Mutating a nanobody against a Streptomyces virginiae profilin family protein

The target, a profilin family protein from Streptomyces virginiae, has this sequence: MVTPFETHAGTLEALAIGGVDGNLYGTSDRSSWLPSQAELRGIVTTLTKKEAEAQLVVQGERFVVVNRDDRQVVGKNSAKAILAVATAKIVLIARVDESSVKKTPQALAVLGRRASHYASNGY

The starting binder is a nanobody with this sequence: QVQLAESGGGLVQPGGSLRLSCSASGGSSSIILMGWYRQAPGKQRELVASIFIFDPSFTNYADSVKGRFTISRDNVEKRVYLEMNNLKPEDTAVYYCNAEDLLYSYWGQGTQVTVSS

The site spans the target's N-terminal segment, a strand surface around I17, Y25 and T27, and a helix bearing R114, H117, Y118 and N121 that leads to the terminal Y123. The binder's CDR3 lies along the N-terminal segment and reaches the helix, CDR1 meets I17 and Y118, and CDR2 covers Y25 and Y123. Numbering is sequential along each chain and follows no antibody scheme.

Every structure and binding outcome here is computed, with nothing measured at the bench. Each variant is built on the best design so far, called the reference, and compared with it. Mutated positions are always the binder's.

1. F to I at position 54 and F to I at position 58 leave predicted binding about unchanged. In CDR2, I54 still rests against target Y25 and I58 against target K89 and Y123, though the backbone hydrogen bond from 58 to Y123 goes. Neither contact seems to need an aromatic ring. The starting design remains the reference.

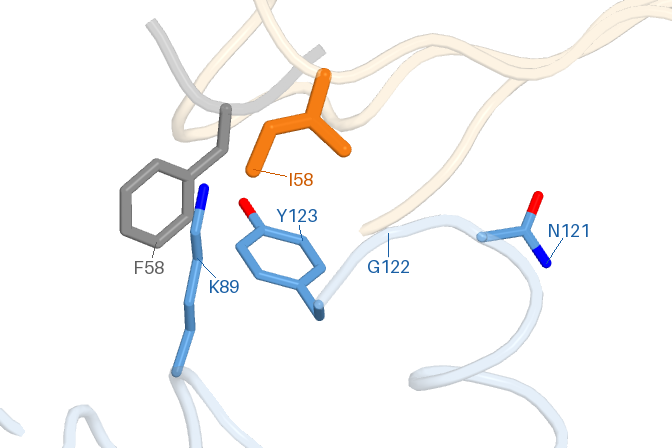
F to I at position 58 near target K89, N121, G122 and Y123, with the old side chain gray, the new one orange and target residues blue. Each close-up shows one of several predicted models, with close polar atoms joined by dashes; only those that persist from model to model count as bonds in the text.

2. F to L at position 58 gives a predicted gain. The leucine also gives up that backbone bond, but it keeps target K89 and Y123 and reaches Y25, while binder D55 now touches and hydrogen-bonds to Y25. Leucine's shape probably suits the space between these tyrosines better than the flat ring does. This variant becomes the reference.

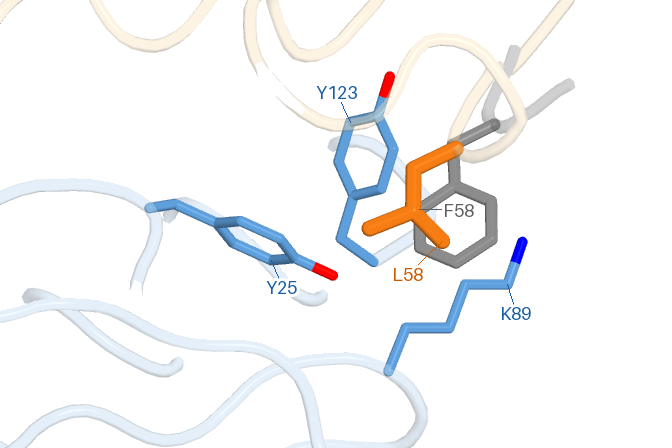
F to L at position 58, with target Y25, K89 and Y123.

3. S to N at position 50, F to S at 52 and L to R at 103 bring a large predicted loss. In CDR2, S50 hydrogen-bonds to target Y123, whereas N50 turns to N121. F52 spans target I17, Y25, I90, Y118 and Y123, of which serine retains only Y123. In CDR3, R103 keeps the backbone bond to target F5 and adds contact with H8 and S28. The CDR2 mutations look the likelier culprits, since they disturb a largely hydrophobic cluster, but neither is isolated.

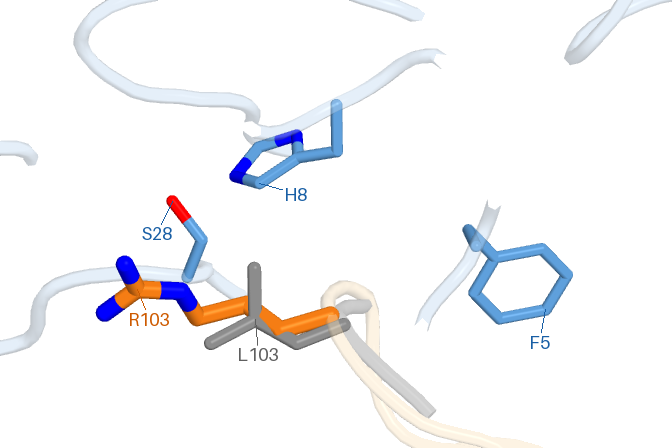
L to R at position 103, with target F5, H8 and S28.

4. With F to L at position 52 alone, the prediction is essentially level and the reference stays. Leucine touches only Y123 of the target cluster, binder D55 loses its bond to target Y25, and binder L33 picks up target N121. The contacts do not explain why so much is shed so cheaply; perhaps a hydrophobic side chain of moderate size suffices here.

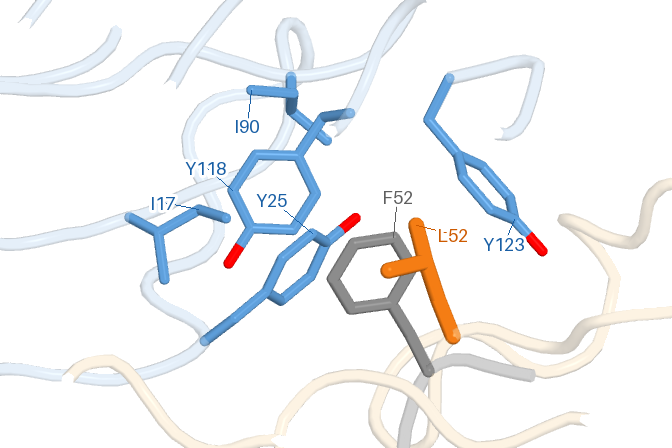
F to L at position 52, with target I17, Y25, I90, Y118 and Y123.

5. L to G at position 33 produces a large predicted loss. This CDR1 leucine sits against target Y118 and Y123, and glycine makes no lasting contact. Binder S50 also loses its hydrogen bonding to target Y123, as does binder Y37 to target N121. The side chain at 33 apparently seats the end of the target helix, and its polar neighbours depend on that support.

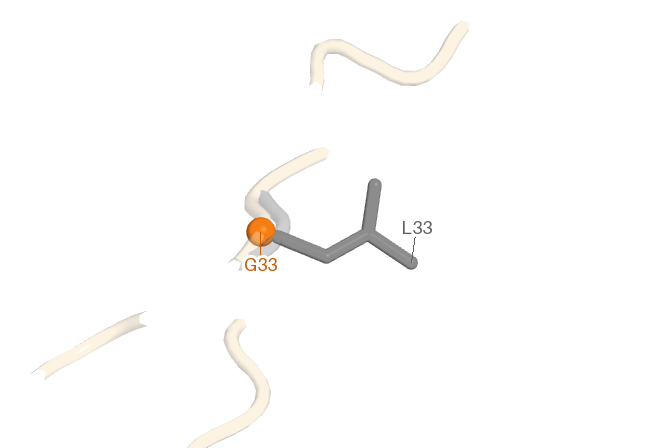
L to G at position 33, with the old binder laid onto the new pose and no target residue close enough to draw.

6. L to I at position 33, F to Y at 54 and L to R at 103 make no appreciable predicted difference. I33 holds target Y118 but not Y123, and Y54 only grazes target Y25. R103 adds contact with target H8 and a hydrogen bond to the backbone of target S28, while the bonds from binder Y37 to target N121 and binder E100 to target Y118 disappear. Small effects may be cancelling, and the reference is kept.

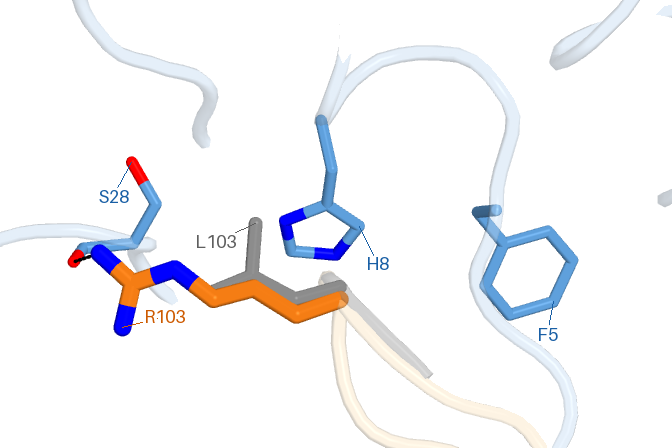
L to R at position 103, shown against target F5, H8 and S28.

7. Combining F to L at position 52 with E to L at 100 yields a predicted loss. L52 again covers less of the cluster than phenylalanine. In CDR3, E100 hydrogen-bonds to target H117 and Y118; leucine can lean on those rings but offers no acceptor, and it loses target F5. Since L52 alone is neutral in variant 4, the missing carboxylate is the probable cause.

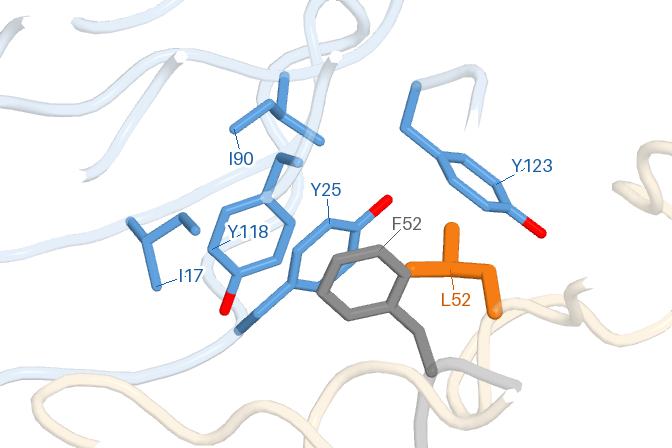
F to L at position 52, among target I17, Y25, I90, Y118 and Y123.

8. Y to P at position 106 comes out as a predicted loss. Proline retains the tyrosine's contact with target V2, and binder D101 even gains a backbone bond to target R114, so the contacts do not account for it. Proline's rigid backbone may sit poorly at the end of CDR3.

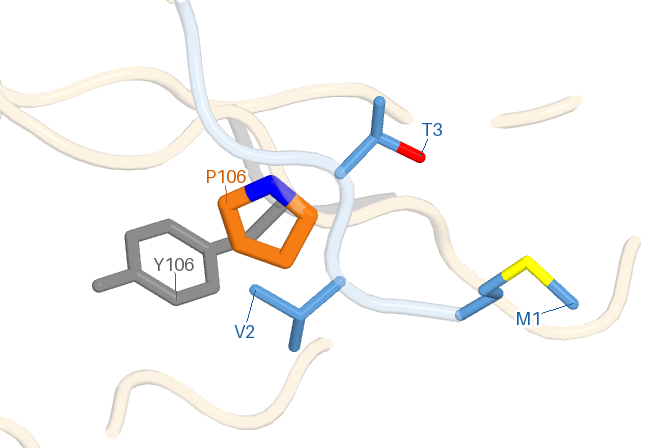
Y to P at position 106, with target M1, V2 and T3.

9. L to R at position 103, Y to N at 104 and Y to A at 106 result in a large predicted loss. The tyrosines cover target V2, with Y104 also on P4, and neither replacement holds a contact. R103 bonds to target H8, but the backbone pairing of binder 103, 105 and 107 with target F5, T3 and M1 is gone. CDR3 seems to release the N-terminal segment with little in return, though no single mutation can be blamed.

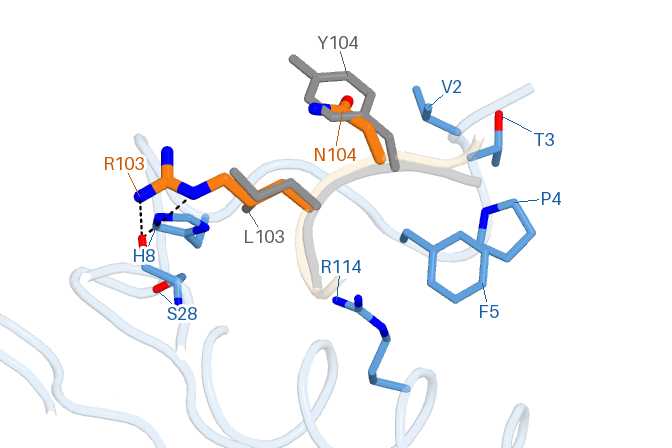
L to R at position 103 and Y to N at 104, with target V2, T3, P4, F5, H8, S28 and R114.

10. For D to V at position 101 with S to G at 105, the predicted loss is large. D101 only brushes target F5, and valine has no stable partner. G105 keeps the backbone bond to target T3 but loses the serine's contact with F5. These modest changes hardly explain the result, so the pair may instead be upsetting the shape of CDR3.

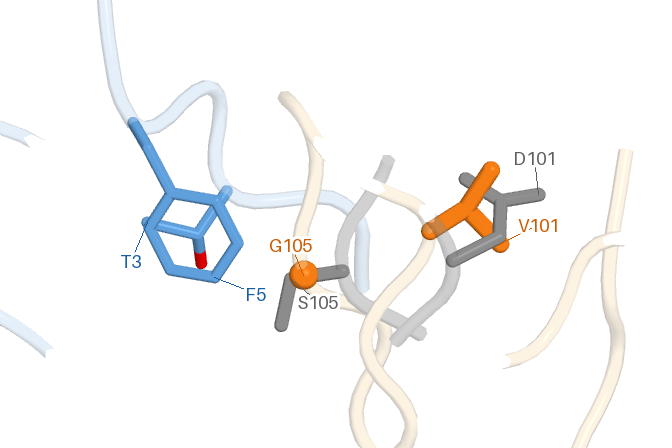
S to G at position 105 and D to V at 101, with target T3 and F5.

11. L to Y at position 33, F to G at 54 and Y to D at 104 deliver a predicted gain. Y33 keeps target Y118 and Y123 and adds a hydrogen bond to N121. G54 scarcely meets target Y25, and D104 abandons target V2 and P4. Binder N60 and D101 gain backbone bonds to target Y123 and R114 respectively, while binder L103 loses its bond to target F5. A firmer hold on the helix end plausibly outweighs the losses, but credit cannot be divided. All three mutations enter the reference.

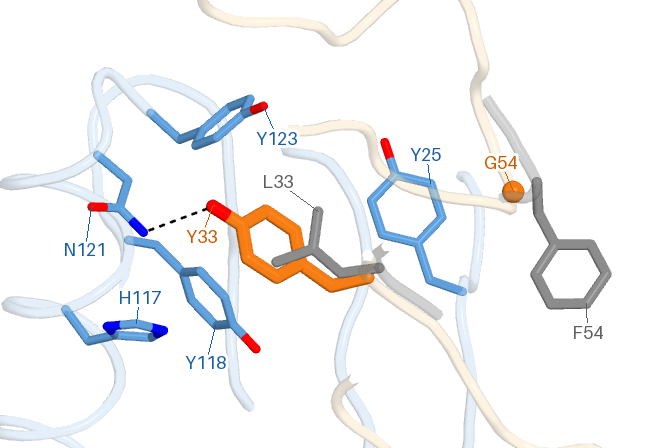
L to Y at position 33 and F to G at 54, with target Y25, H117, Y118, N121 and Y123.

12. S to Y at position 50, G to L at 54 and L to T at 58 cause a large predicted loss. Y50 forfeits the serine's hydrogen bonding to target Y123. T58 bonds to Y123 but gives up leucine's packing there and on target Y25 and K89, while L54 restores contact with Y25. The binder shifts, with CDR1 making new contacts at target S28 to R30 and Y33 losing its bond to target N121. Crowding at 50 is a reasonable but unproven explanation.

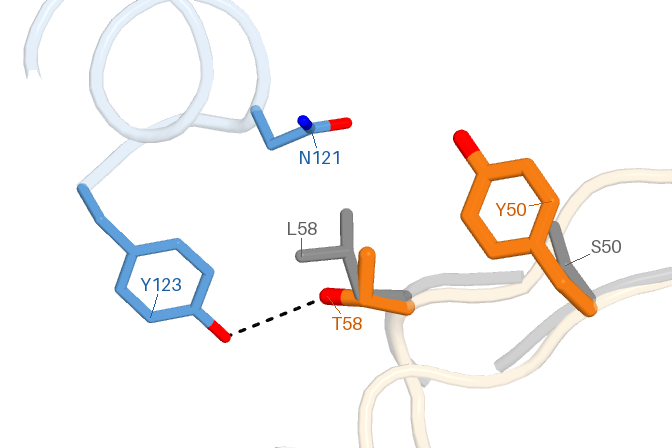
L to T at position 58 and S to Y at 50, with target N121 and Y123 and the old binder laid onto the new pose.

13. Y to F at position 33 registers a predicted loss. The ring still meets target Y118 and Y123, but without the hydroxyl it can only touch N121. Binder E100 also loses target F5 and its bond to target Y118. In this setting, the hydroxyl appears to help position the binder on the helix.

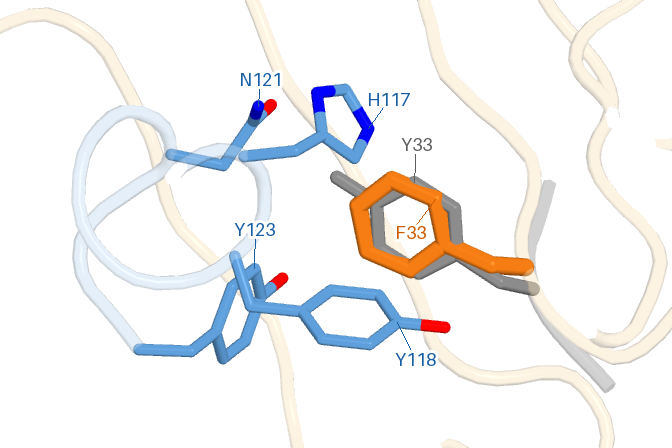
Y to F at position 33, with target H117, Y118, N121 and Y123.

14. Y to Q at position 33, F to N at 52 and L to F at 103 lead to a large predicted loss. The complex cannot be modelled reliably, so the new contacts are unknown. In the reference, L103 is marginal to the interface, whereas Y33 and F52 both lie against target Y118 and Y123. Replacing those rings with polar amides probably undoes the hydrophobic centre.

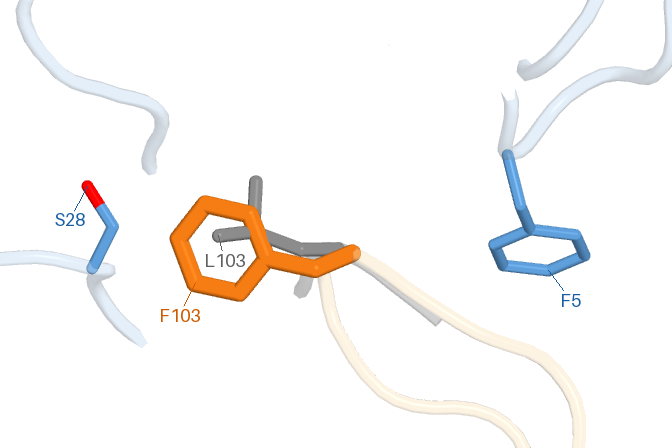
L to F at position 103 near target F5 and S28, with the variant laid onto the earlier design's pose.

15. A variant with G to L at position 54, D to G at 101 and L to K at 102 shows a large predicted loss. Again the placement is too uncertain to read. In the reference, G54 is at the edge of target Y25, binder 101 and 102 make backbone bonds to target R114, and L102 lies across target L15 to I17 and G26 to S28. Lysine would put a charge on that partly hydrophobic surface near an arginine, a plausible cause that is not isolated here.

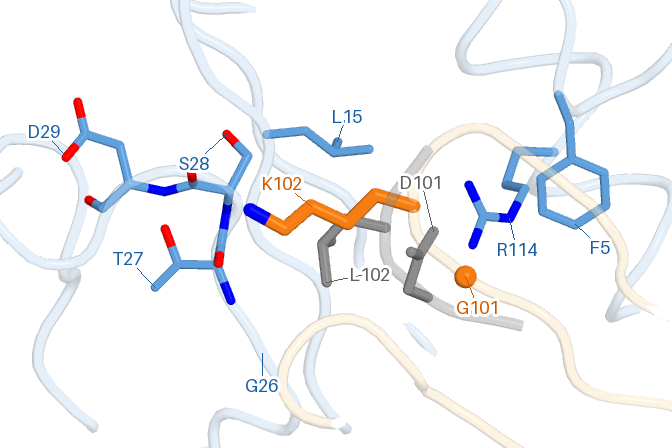
L to K at position 102 and D to G at 101 near target L15, T27, S28 and R114, with the variant laid onto the earlier design's pose.

16. Y to F at position 33 together with S to G at 57 earns a predicted gain. F33 keeps target Y118 and Y123 without the bond to N121. In CDR2, S57 has no steady contact and G57 only skims target Y25. However, binder S30 now engages target S28 and R30, and binder D55 no longer sits near the like charge of target D21. Because F33 alone loses in variant 13, the glycine makes the difference, probably by letting CDR2 and its neighbour CDR1 resettle. Both mutations join the reference.

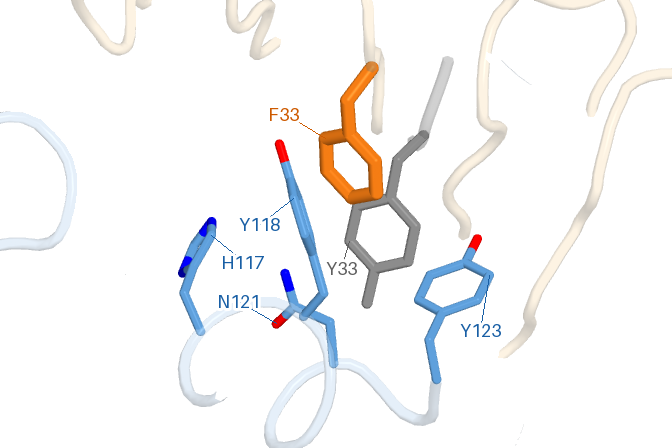
Y to F at position 33, alongside target H117, Y118, N121 and Y123.

17. S to N at position 30, I to V at 32 and L to I at 103 amount to a predicted loss. In CDR1, N30 loses the serine's hydrogen bonds to the backbone of target S28 and R30. V32 moves from target L15, I17, T27 and S28 to Y25 and G26, while position 103 stays peripheral. Binder G54 also loses a backbone bond to target Y25. The CDR1 pair likely disturbs the fit against the strands, though the mutations are not separated.

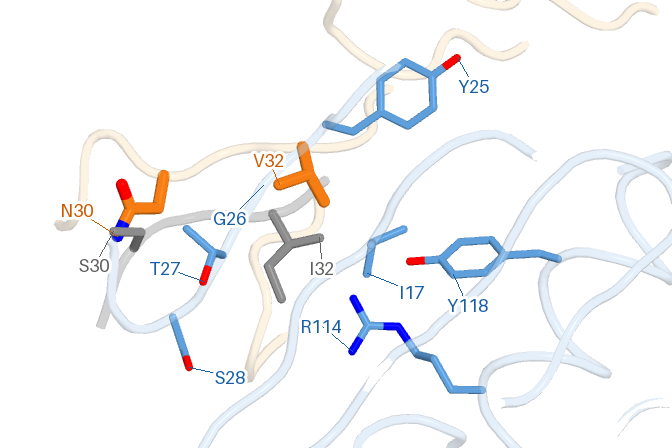
I to V at position 32 and S to N at 30, with target I17, Y25, G26, T27, S28, R114 and Y118.

18. D to E at position 104 scores as a predicted loss. Either acid makes only glancing contact with target F5, so nothing local explains it. Farther away, binder S30 loses its side-chain contacts with target S28 and R30, and binder L102 moves onto target L15 and I17. The longer side chain may act indirectly through the arrangement of the loops.

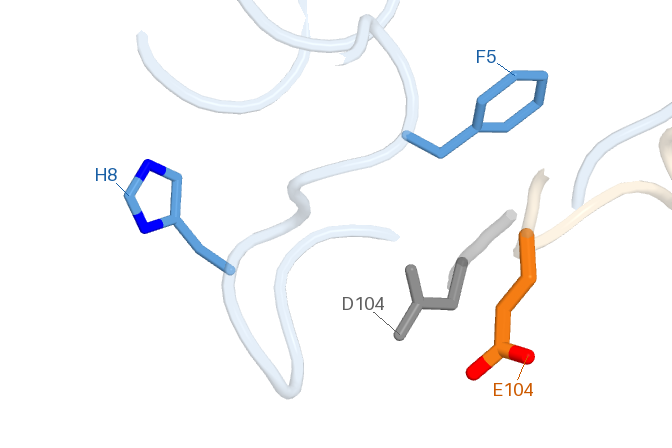
D to E at position 104, with target F5 and H8.

The best design is variant 16, which carries F33, G54, G57, L58 and D104. It shows a large predicted gain over the start and has a confidently modelled interface.

Its sequence is: QVQLAESGGGLVQPGGSLRLSCSASGGSSSIIFMGWYRQAPGKQRELVASIFIGDPGLTNYADSVKGRFTISRDNVEKRVYLEMNNLKPEDTAVYYCNAEDLLDSYWGQGTQVTVSS

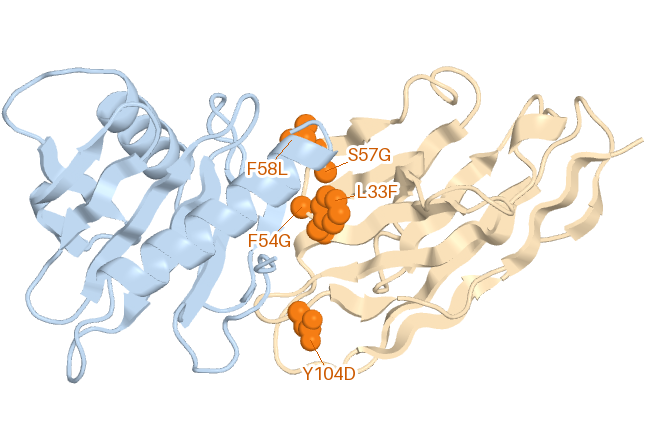
The whole final complex, with the target pale blue, the binder pale orange and side chains that differ from the start as orange spheres.

The predictions favor a hydrophobic centre around target Y25, Y118 and Y123. That means a substantial side chain at binder 33, with phenylalanine winning only alongside G57, phenylalanine or leucine at 52, and leucine at 58. Around this centre they favor polar partners: a small serine at 50 for target Y123, Y37 and N60 for target N121, and glutamate at 100 for target H117 and Y118.

Toward the target's strands, the preferred binder has S30 for the backbone of target S28 and R30, hydrophobic I32 and L102, and glycines at 54 and 57 in CDR2. The backbone of binder 101 and 102 holds target R114. Aspartate is preferred to glutamate at 104, and the best design does without the original contacts to target M1 through P4.

The predictions argue against glycine at 33 and proline at 106. Less certainly, because these mutations come in combinations, they also disfavor polar replacements in the hydrophobic centre, bulk at 50, removal of the acids at 100 and 101, and a positive charge at 102.